Let's begin with a proline. It sits in a helix on the target's surface, with no charge and no side-chain hydrogen bond to offer, and three binder side chains crowd around it. The target is a globin domain-containing protein from Roseobacteraceae, and the binder is a nanobody, a small single-domain antibody fragment. Everything here, structures and outcomes alike, comes out of a computer model, and no experiment has tested any of it.

The target's sequence: MPSSHQIVAVRRSFLLASSRDDALVANFYGLLFSENPGLRAIFPQDMRGQHSKLKDMLQTALTSLHTPRALIAPLKALGARHQGYGARPEHYPVVASTLIATLREATGPLWTEETEDAWSAVLGFVAEHMIAGAKEAAAAA

The starting nanobody: DVQLQASGGGSVQAGGSLRLSCVASQNVFSPGFSGWYRQVPGSQRERVALIIEEYASSAGSVEGRFTISRDNAKNSIYLQMNNLKPEDSAVYYCRAVTERSYWGQGTQVTVSS

Predicted complex (target, then binder):
Amino acid sequence: MPSSHQIVAVRRSFLLASSRDDALVANFYGLLFSENPGLRAIFPQDMRGQHSKLKDMLQTALTSLHTPRALIAPLKALGARHQGYGARPEHYPVVASTLIATLREATGPLWTEETEDAWSAVLGFVAEHMIAGAKEAAAAA
Amino acid sequence: DVQLQASGGGSVQAGGSLRLSCVASQNVFSPGFSGWYRQVPGSQRERVALIIEEYASSAGSVEGRFTISRDNAKNSIYLQMNNLKPEDSAVYYCRAVTERSYWGQGTQVTVSS
């Protein structure tokens, strides 16, 4: 469960990264595919939907409803909806690590160990509940 | 306090294998983000493997030669390192992330040609 301090650190660093780089999401996918060429075939040729899905995940995590517990149901729903969109749970670890690397690059020397810890905690929490939602949806089907 | 104890490092010839272990004093690997990192003197710490729940990945720099695994009953994560190369020589650190990050003390891996 991420702390409120970690959520604040994630919000601050995301605002900083976004203010320094308008193409943050595009840079994320560029890095993902350059380091993991086999993943490109799993994603659609038109990446606009995938950019939107990543934005949805980030927006859900960052627009905290005051407690991380309030994010569990929306994250499970997001995981359930995205199961068939080419982003499989087995890719969530590499997605998380690539996002952290993208954010670190965008913030440069302002990136701290505290910021990396906070993103790691939040992305782990997000992935945990998206995986749980996808599993629950698969079981109900 | 949570303590992470890393072990299993040592000296091995190129092409060899090692299995690193990291045991926690409490269950901190079960939910969320856990991983293995390495560092050579004068360089930044590099992530080599990551596990979230049952799903794992390894960094491109290790070329599929390393596999992270988790045993929640033993409060442990592992790193299986195969076909080791001299450039894999480093101190290896385990990590668990909860409300904060916990790091192992490191275990030295030395690969000779």

Numbering runs sequentially along each chain, not by an antibody scheme. Our proline is the target's Pro93. In the starting model, the binder's Leu50, Ile52 and Tyr55, all in the second binding loop (CDR2), lie against it. Around them are charges: binder Glu54 pairs with target Lys135, and binder Arg95, in CDR3, pairs with target Asp117. Binder Glu53 sits near target Glu128, negative beside negative. Each trial makes one or more replacements in the running best, which at first is the starting design.

## Trial 1: Pro31→His and Ile52→Thr

Pro31 is in CDR1 and Ile52 in CDR2. Together, these replacements come out far behind in the prediction, and the running best stays put. Before the change, Pro31 only grazes target Glu128, while Ile52 rests against target Pro93 and Ala127. Afterwards the model finds no placement it trusts, so there are no new contacts to interpret. A likely reason is that threonine, smaller and more polar than isoleucine, suits this greasy patch less well, but the pair is never split, so histidine may share the blame.

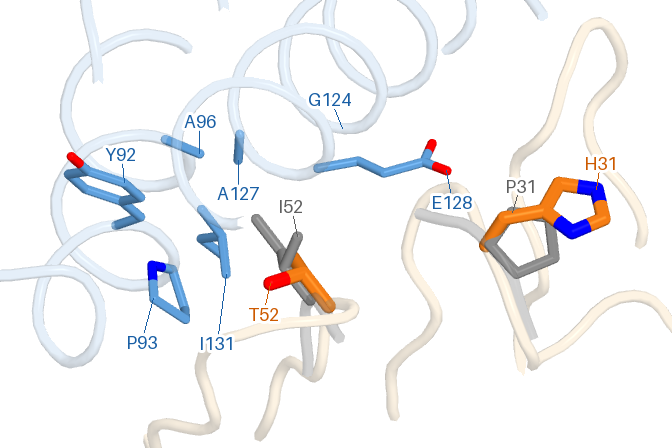
Close-up of Ile52→Thr and Pro31→His, laid onto the earlier design's pose, with the old side chains gray, the new ones orange and target residues, including Pro93, Ala127 and Glu128, blue. Dashes in these pictures mark polar contacts in a single prediction; the text follows the consensus of the predictions, so the two can differ.

## Trial 2: Ala56→Gly

This single replacement in CDR2 comes out ahead in the prediction and becomes the running best. Position 56 makes only a light contact with target Pro93, before and after. The differences appear elsewhere: binder Phe33 now reaches target Ile100, Arg47 forms a salt bridge with target Glu116, and the backbone of Thr98 hydrogen-bonds to target Gln6. In exchange, Arg47 and Arg95 give up hydrogen bonds to target Ser97 and Ser120. Perhaps losing a methyl group lets the binder settle slightly differently, though the local contact alone doesn't show why.

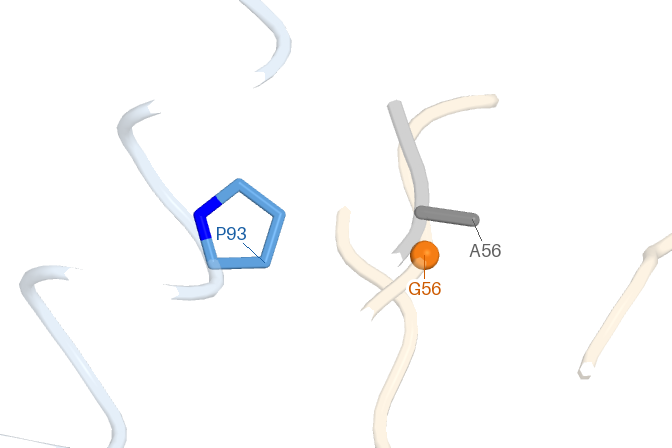
Close-up of Ala56→Gly beside target Pro93.

## Trial 3: Pro31→Ser and Glu53→Gln

One replacement is in CDR1, the other in CDR2. The pair comes out ahead in the prediction, and both are carried forward. Residue 31 still just brushes target Glu128. Residue 53 keeps its contacts with target Glu128 and Ile131, but glutamine is neutral, so two negative charges no longer face each other. That relief is a plausible reason for the gain, although nothing here separates it from the effect of Ser31.

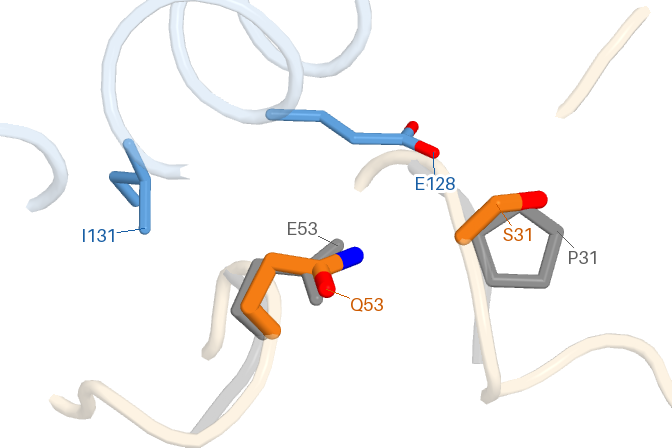
Close-up of Glu53→Gln and Pro31→Ser near target Glu128 and Ile131.

## Trial 4: Ile52→Val

Here is about as gentle a replacement as chemistry allows: one greasy side chain for another, a single carbon smaller. It comes out far behind in the prediction, and isoleucine stays. Oddly, valine keeps target Pro93 and Ala127 and adds Glu128 and Ile131. Its neighbors shift, however. Phe33 trades target Ile100 for Pro93, Ala96 and Leu123, Gln53 leaves Glu128, and Tyr55 leaves Pro93. The smaller side chain may hold the loop less firmly, but the contacts don't really account for so large a drop.

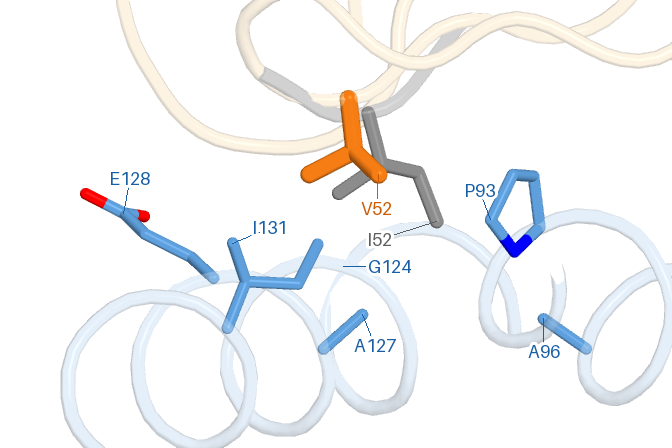
Close-up of Ile52→Val, with target residues including Pro93, Ala127, Glu128 and Ile131.

## Trial 5: Phe33→Leu, Glu54→Asp and Tyr55→Arg

This trio, one replacement in CDR1 and two in CDR2, comes out behind in the prediction, by a plain margin rather than a large one. The running best is unchanged. Leu33 keeps target Ser120 but loses Ile100. Asp54 loses the salt bridge with target Lys135, probably because aspartate is one carbon shorter than glutamate. Arg55 gains a salt bridge with target Glu90 and still touches Pro89 and Pro93, but it gives up the contacts Tyr55 has with Ile131 and Lys135. With three replacements at once, we can't say which one costs most.

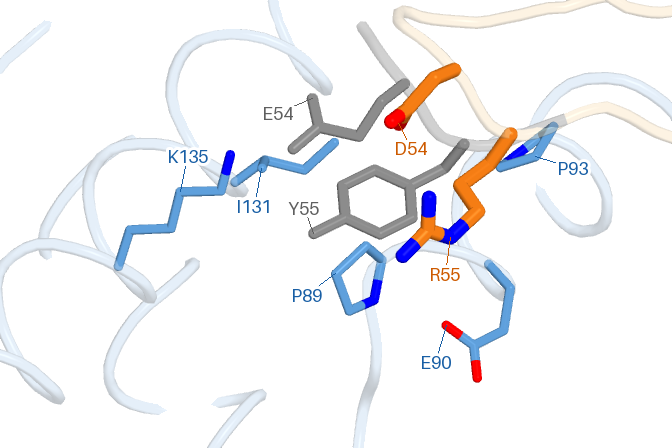
Close-up of Tyr55→Arg and Glu54→Asp, with target residues including Glu90, Pro93 and Lys135.

## Trial 6: Gly56→Ser and Ser101→Asp

The first is in CDR2, the second in CDR3. The pair comes out far behind in the prediction, with no trustworthy placement, so neither is kept. Gly56 lies lightly by target Pro93, and Ser101 hydrogen-bonds to target Asp117. An aspartate at 101 would set a negative charge near another negative charge, which is a reasonable suspect. Still, Ser56 changes at the same time, and the two are not separated.

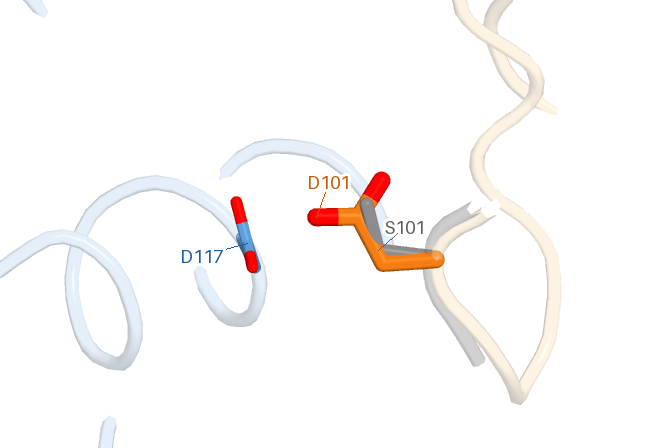
Close-up of Ser101→Asp near target Asp117.

## Trial 7: Ser31→Glu, Ser57→Asn and Val97→Glu

Each binding loop takes one replacement, and the set comes out far behind in the prediction. The running best holds. Glu31 now sits close to target Glu128. Glu97 gains a hydrogen bond to target Gln6 and keeps Ala121, but it loses Ser120 and lies near target Asp117. Asn57 keeps Pro93 and adds Val94, so its own contacts look healthy. The likeliest trouble is repulsion, with two new negative charges each near a negative target residue, though the three replacements are never tested apart.

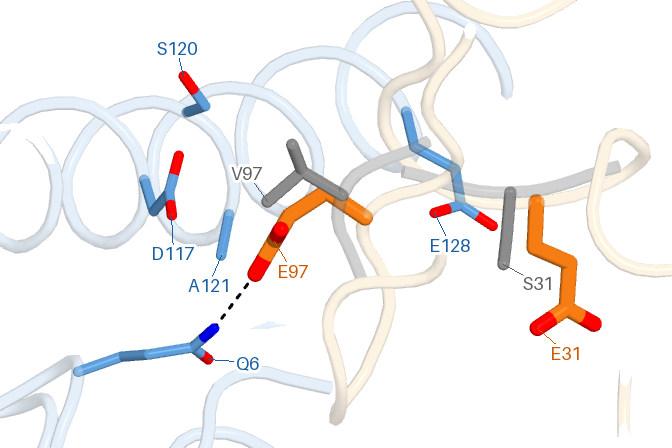
Close-up of Val97→Glu and Ser31→Glu, with target residues including Gln6, Asp117 and Glu128.

## Trial 8: Ser101→Ala

This lone CDR3 replacement comes out level in the prediction, so the running best keeps its serine. Ser101 hydrogen-bonds to target Asp117. Alanine can't do that with its side chain, but it still rests against Asp117, and neighboring Val97 now touches Asp117 too. The inference is modest: this hydrogen bond seems to add little to the predicted binding.

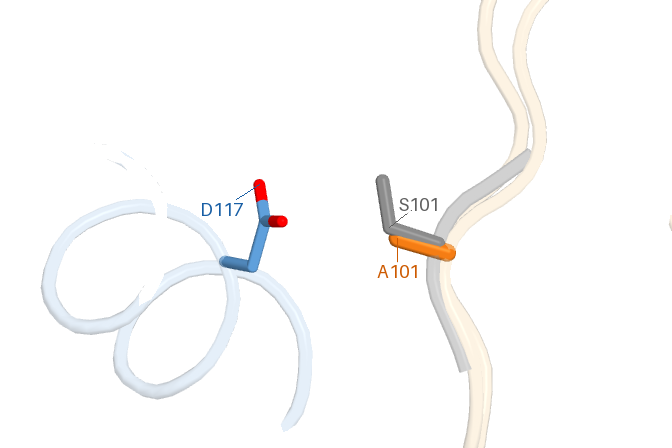
Close-up of Ser101→Ala beside target Asp117.

## Trial 9: Gly32→Lys, Tyr55→Gln and Ser101→Ile

Again there is one replacement per loop, and again the set comes out far behind in the prediction, without a dependable placement. Nothing is carried forward. Beforehand, the backbone of Gly32 hydrogen-bonds to target Glu128, and Tyr55 spreads over target Pro89, Glu90, Pro93, Ile131 and Lys135. Glutamine has no aromatic ring to cover that surface, which may well matter, but Lys32 and Ile101 arrive with it and can't be cleared.

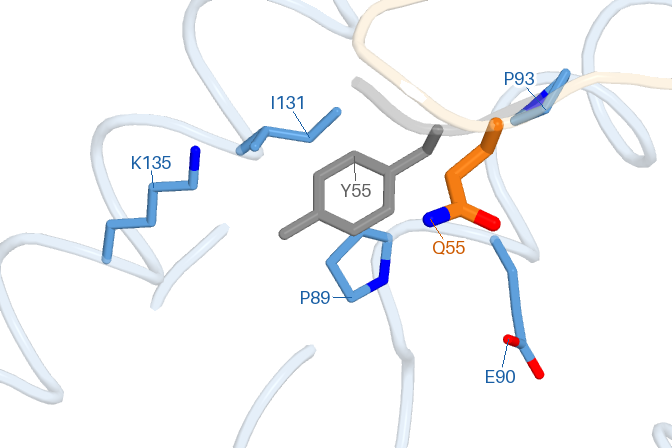
Close-up of Tyr55→Gln, with target residues Pro89, Glu90, Pro93, Ile131 and Lys135.

## Trial 10: Ile52→Glu

Back to position 52, this time alone. Glutamate comes out far behind in the prediction, the model can't place the binder with confidence, and isoleucine remains. The old side chain lies against target Pro93 and Ala127. A charged group there gives up water and gets no partner from a proline or an alanine, which probably explains the result.

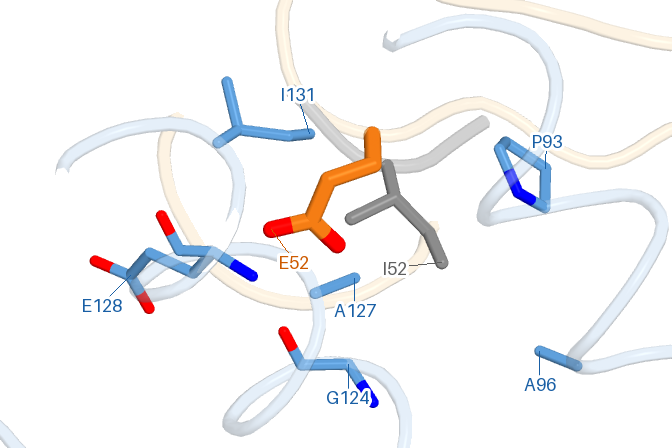
Close-up of Ile52→Glu, with target residues including Pro93, Ala127 and Glu128.

## Trial 11: Arg100→Asn

This CDR3 replacement comes out level in the prediction, and arginine stays. Residue 100 makes only glancing contact with target Gln6, whichever side chain it carries. Removing a positive charge here changes little, presumably because the side chain does so little at the interface to begin with.

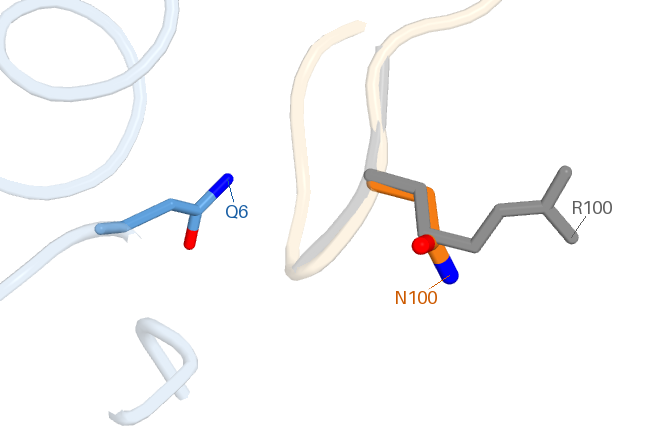
Close-up of Arg100→Asn near target Gln6.

## Trial 12: Phe33→Tyr and Ser101→Asp

A CDR1 replacement joins a CDR3 one, and the pair comes out far behind in the prediction, with no reliable placement. The running best stands. Phe33 lies against target Ile100 and Ser120, and tyrosine would add a polar hydroxyl to that ring. Asp101 would again bring negative charge towards target Asp117, a fair suspect once more, but this trial doesn't isolate it either.

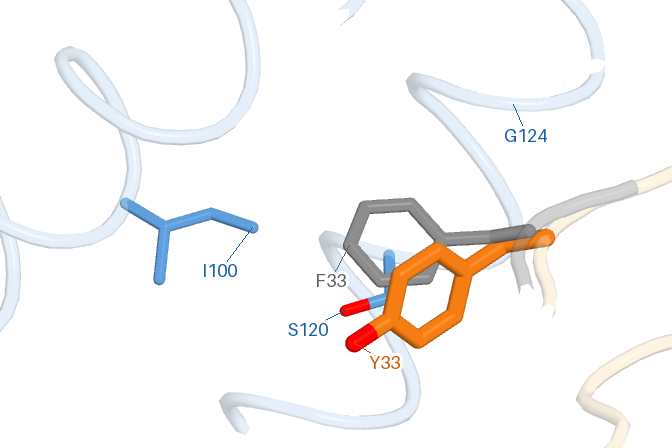
Close-up of Phe33→Tyr, with target residues Ile100, Ser120 and Gly124.

## Trial 13: Gly32→Leu and Glu99→Ala

One replacement is in CDR1 and one in CDR3. Together they come out far behind in the prediction, and neither is kept. Leu32 gains greasy contacts with target Ala121 and Phe125, but the backbone hydrogen bond from residue 32 to target Glu128 disappears. Ala99 keeps its backbone hydrogen bond to target Gln6, as a backbone contact can when only the side chain changes. Leucine's bulk, where glycine has none, may push the backbone away from Glu128. The two replacements remain entangled.

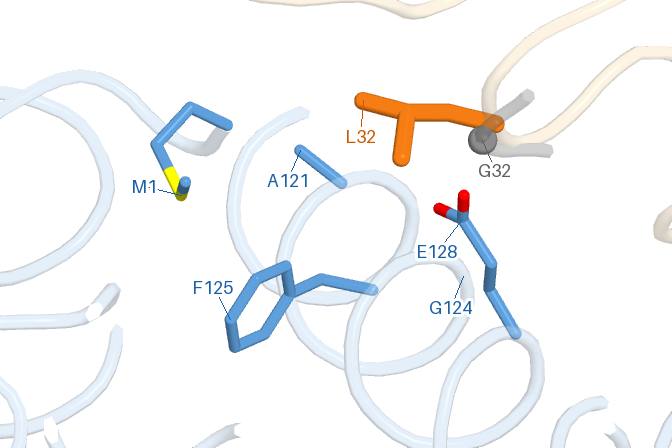
Close-up of Gly32→Leu, with target residues including Ala121, Phe125 and Glu128.

## Trial 14: Tyr55→Arg

Now the arginine from Trial 5 stands alone, and it comes out far behind in the prediction. Tyrosine stays. Arg55 keeps target Pro89 and Glu90 but loses Pro93, Ile131 and Lys135, and this time no salt bridge with Glu90 appears. Losing the broad aromatic ring is the likely cost. Why the same replacement falls less far in the company of Leu33 and Asp54 is something the contacts don't settle.

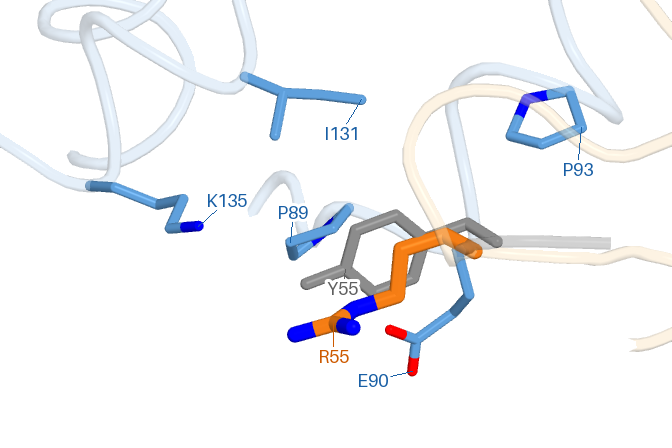
Close-up of Tyr55→Arg, with target residues including Glu90, Pro93, Ile131 and Lys135.

## Trial 15: Phe33→Met, Ser57→Ala and Thr98→Ser

Each loop takes one replacement, and the trio comes out ahead in the prediction. All three enter the running best. Met33 keeps target Ile100 and Ser120 and adds Leu123 and Gly124. Ala57 keeps Pro93 and adds Val94, while Ser98 retains the backbone hydrogen bond to Gln6. In the framework, Tyr37 and Gln44 gain hydrogen bonds to target Glu116 and Arg104, and Arg47 touches Ile100. Methionine's long, flexible, greasy chain may suit its pocket well, but the credit belongs to the group.

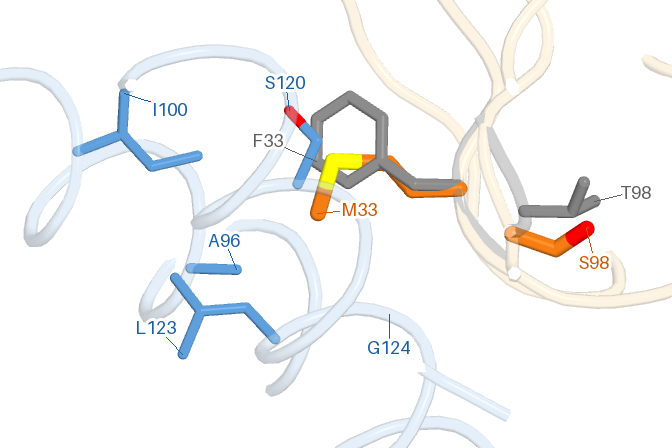
Close-up of Phe33→Met and Thr98→Ser, with target residues including Ile100, Ser120, Leu123 and Gly124.

## Trial 16: Tyr55→Ser and Ser58→Asn

Both replacements are in CDR2, and they come out far behind in the prediction, leaving the running best as it is. Ser55 touches only target Ile131, a small remnant of tyrosine's reach. Asn58 adds just faint contact with Glu90 and Pro93. Elsewhere, Gly32 loses its backbone hydrogen bond to Glu128, Met33 leaves Ile100, and Glu54 moves close to Glu128, negative near negative. Serine is probably too small to replace the aromatic ring, though Asn58 changes alongside it.

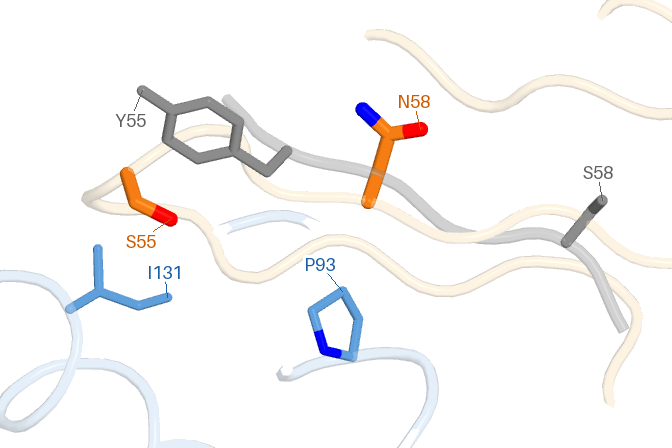
Close-up of Tyr55→Ser and Ser58→Asn, with the old binder laid onto the new pose and target residues Pro93 and Ile131 drawn.

## What this target wants

The overall best is the design from Trial 15, far ahead of the start in the prediction. It carries Ser31, Met33, Gln53, Gly56, Ala57 and Ser98.

The final nanobody: DVQLQASGGGSVQAGGSLRLSCVASQNVFSSGMSGWYRQVPGSQRERVALIIQEYGASAGSVEGRFTISRDNAKNSIYLQMNNLKPEDSAVYYCRAVSERSYWGQGTQVTVSS

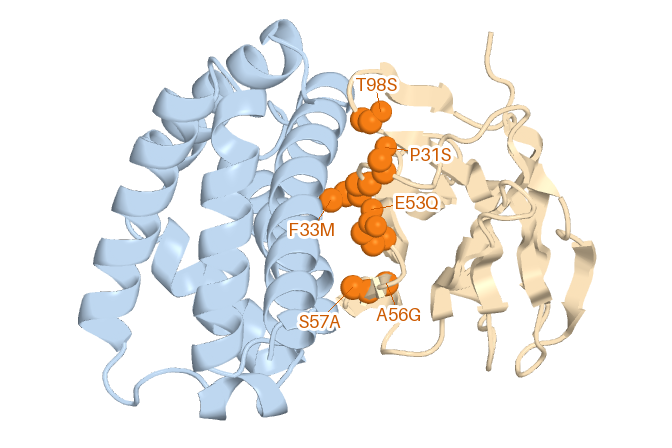
The whole final complex, with the target pale blue, the binder pale orange and the side chains that differ from the start shown as orange spheres.

The predictions favor a greasy, well-fitted center on target Pro93. Binder position 52 wants isoleucine: valine and glutamate each fall far behind alone, and threonine does so in company. Position 55 wants tyrosine's broad ring. Arginine fails to replace it alone, and glutamine and serine fare no better within groups. At position 33, methionine looks best, but every replacement there comes with others.

Around that center, charge matters. Glu54 suits target Lys135, and Arg47 and Arg95 suit Glu116 and Asp117, though neither arginine is ever replaced. Near Glu128, neutral side chains at 31 and 53 look safer than glutamate. Near Asp117, it seems wise to avoid added negative charge at 97 and 101, although that evidence comes only from combined replacements. Position 101 tolerates serine or alanine.

Keep glycine at 56, where it comes out ahead of alanine on its own, and probably at 32, where both larger side chains arrive in sets that fall far behind. Position 100 seems free to vary, at least between arginine and asparagine.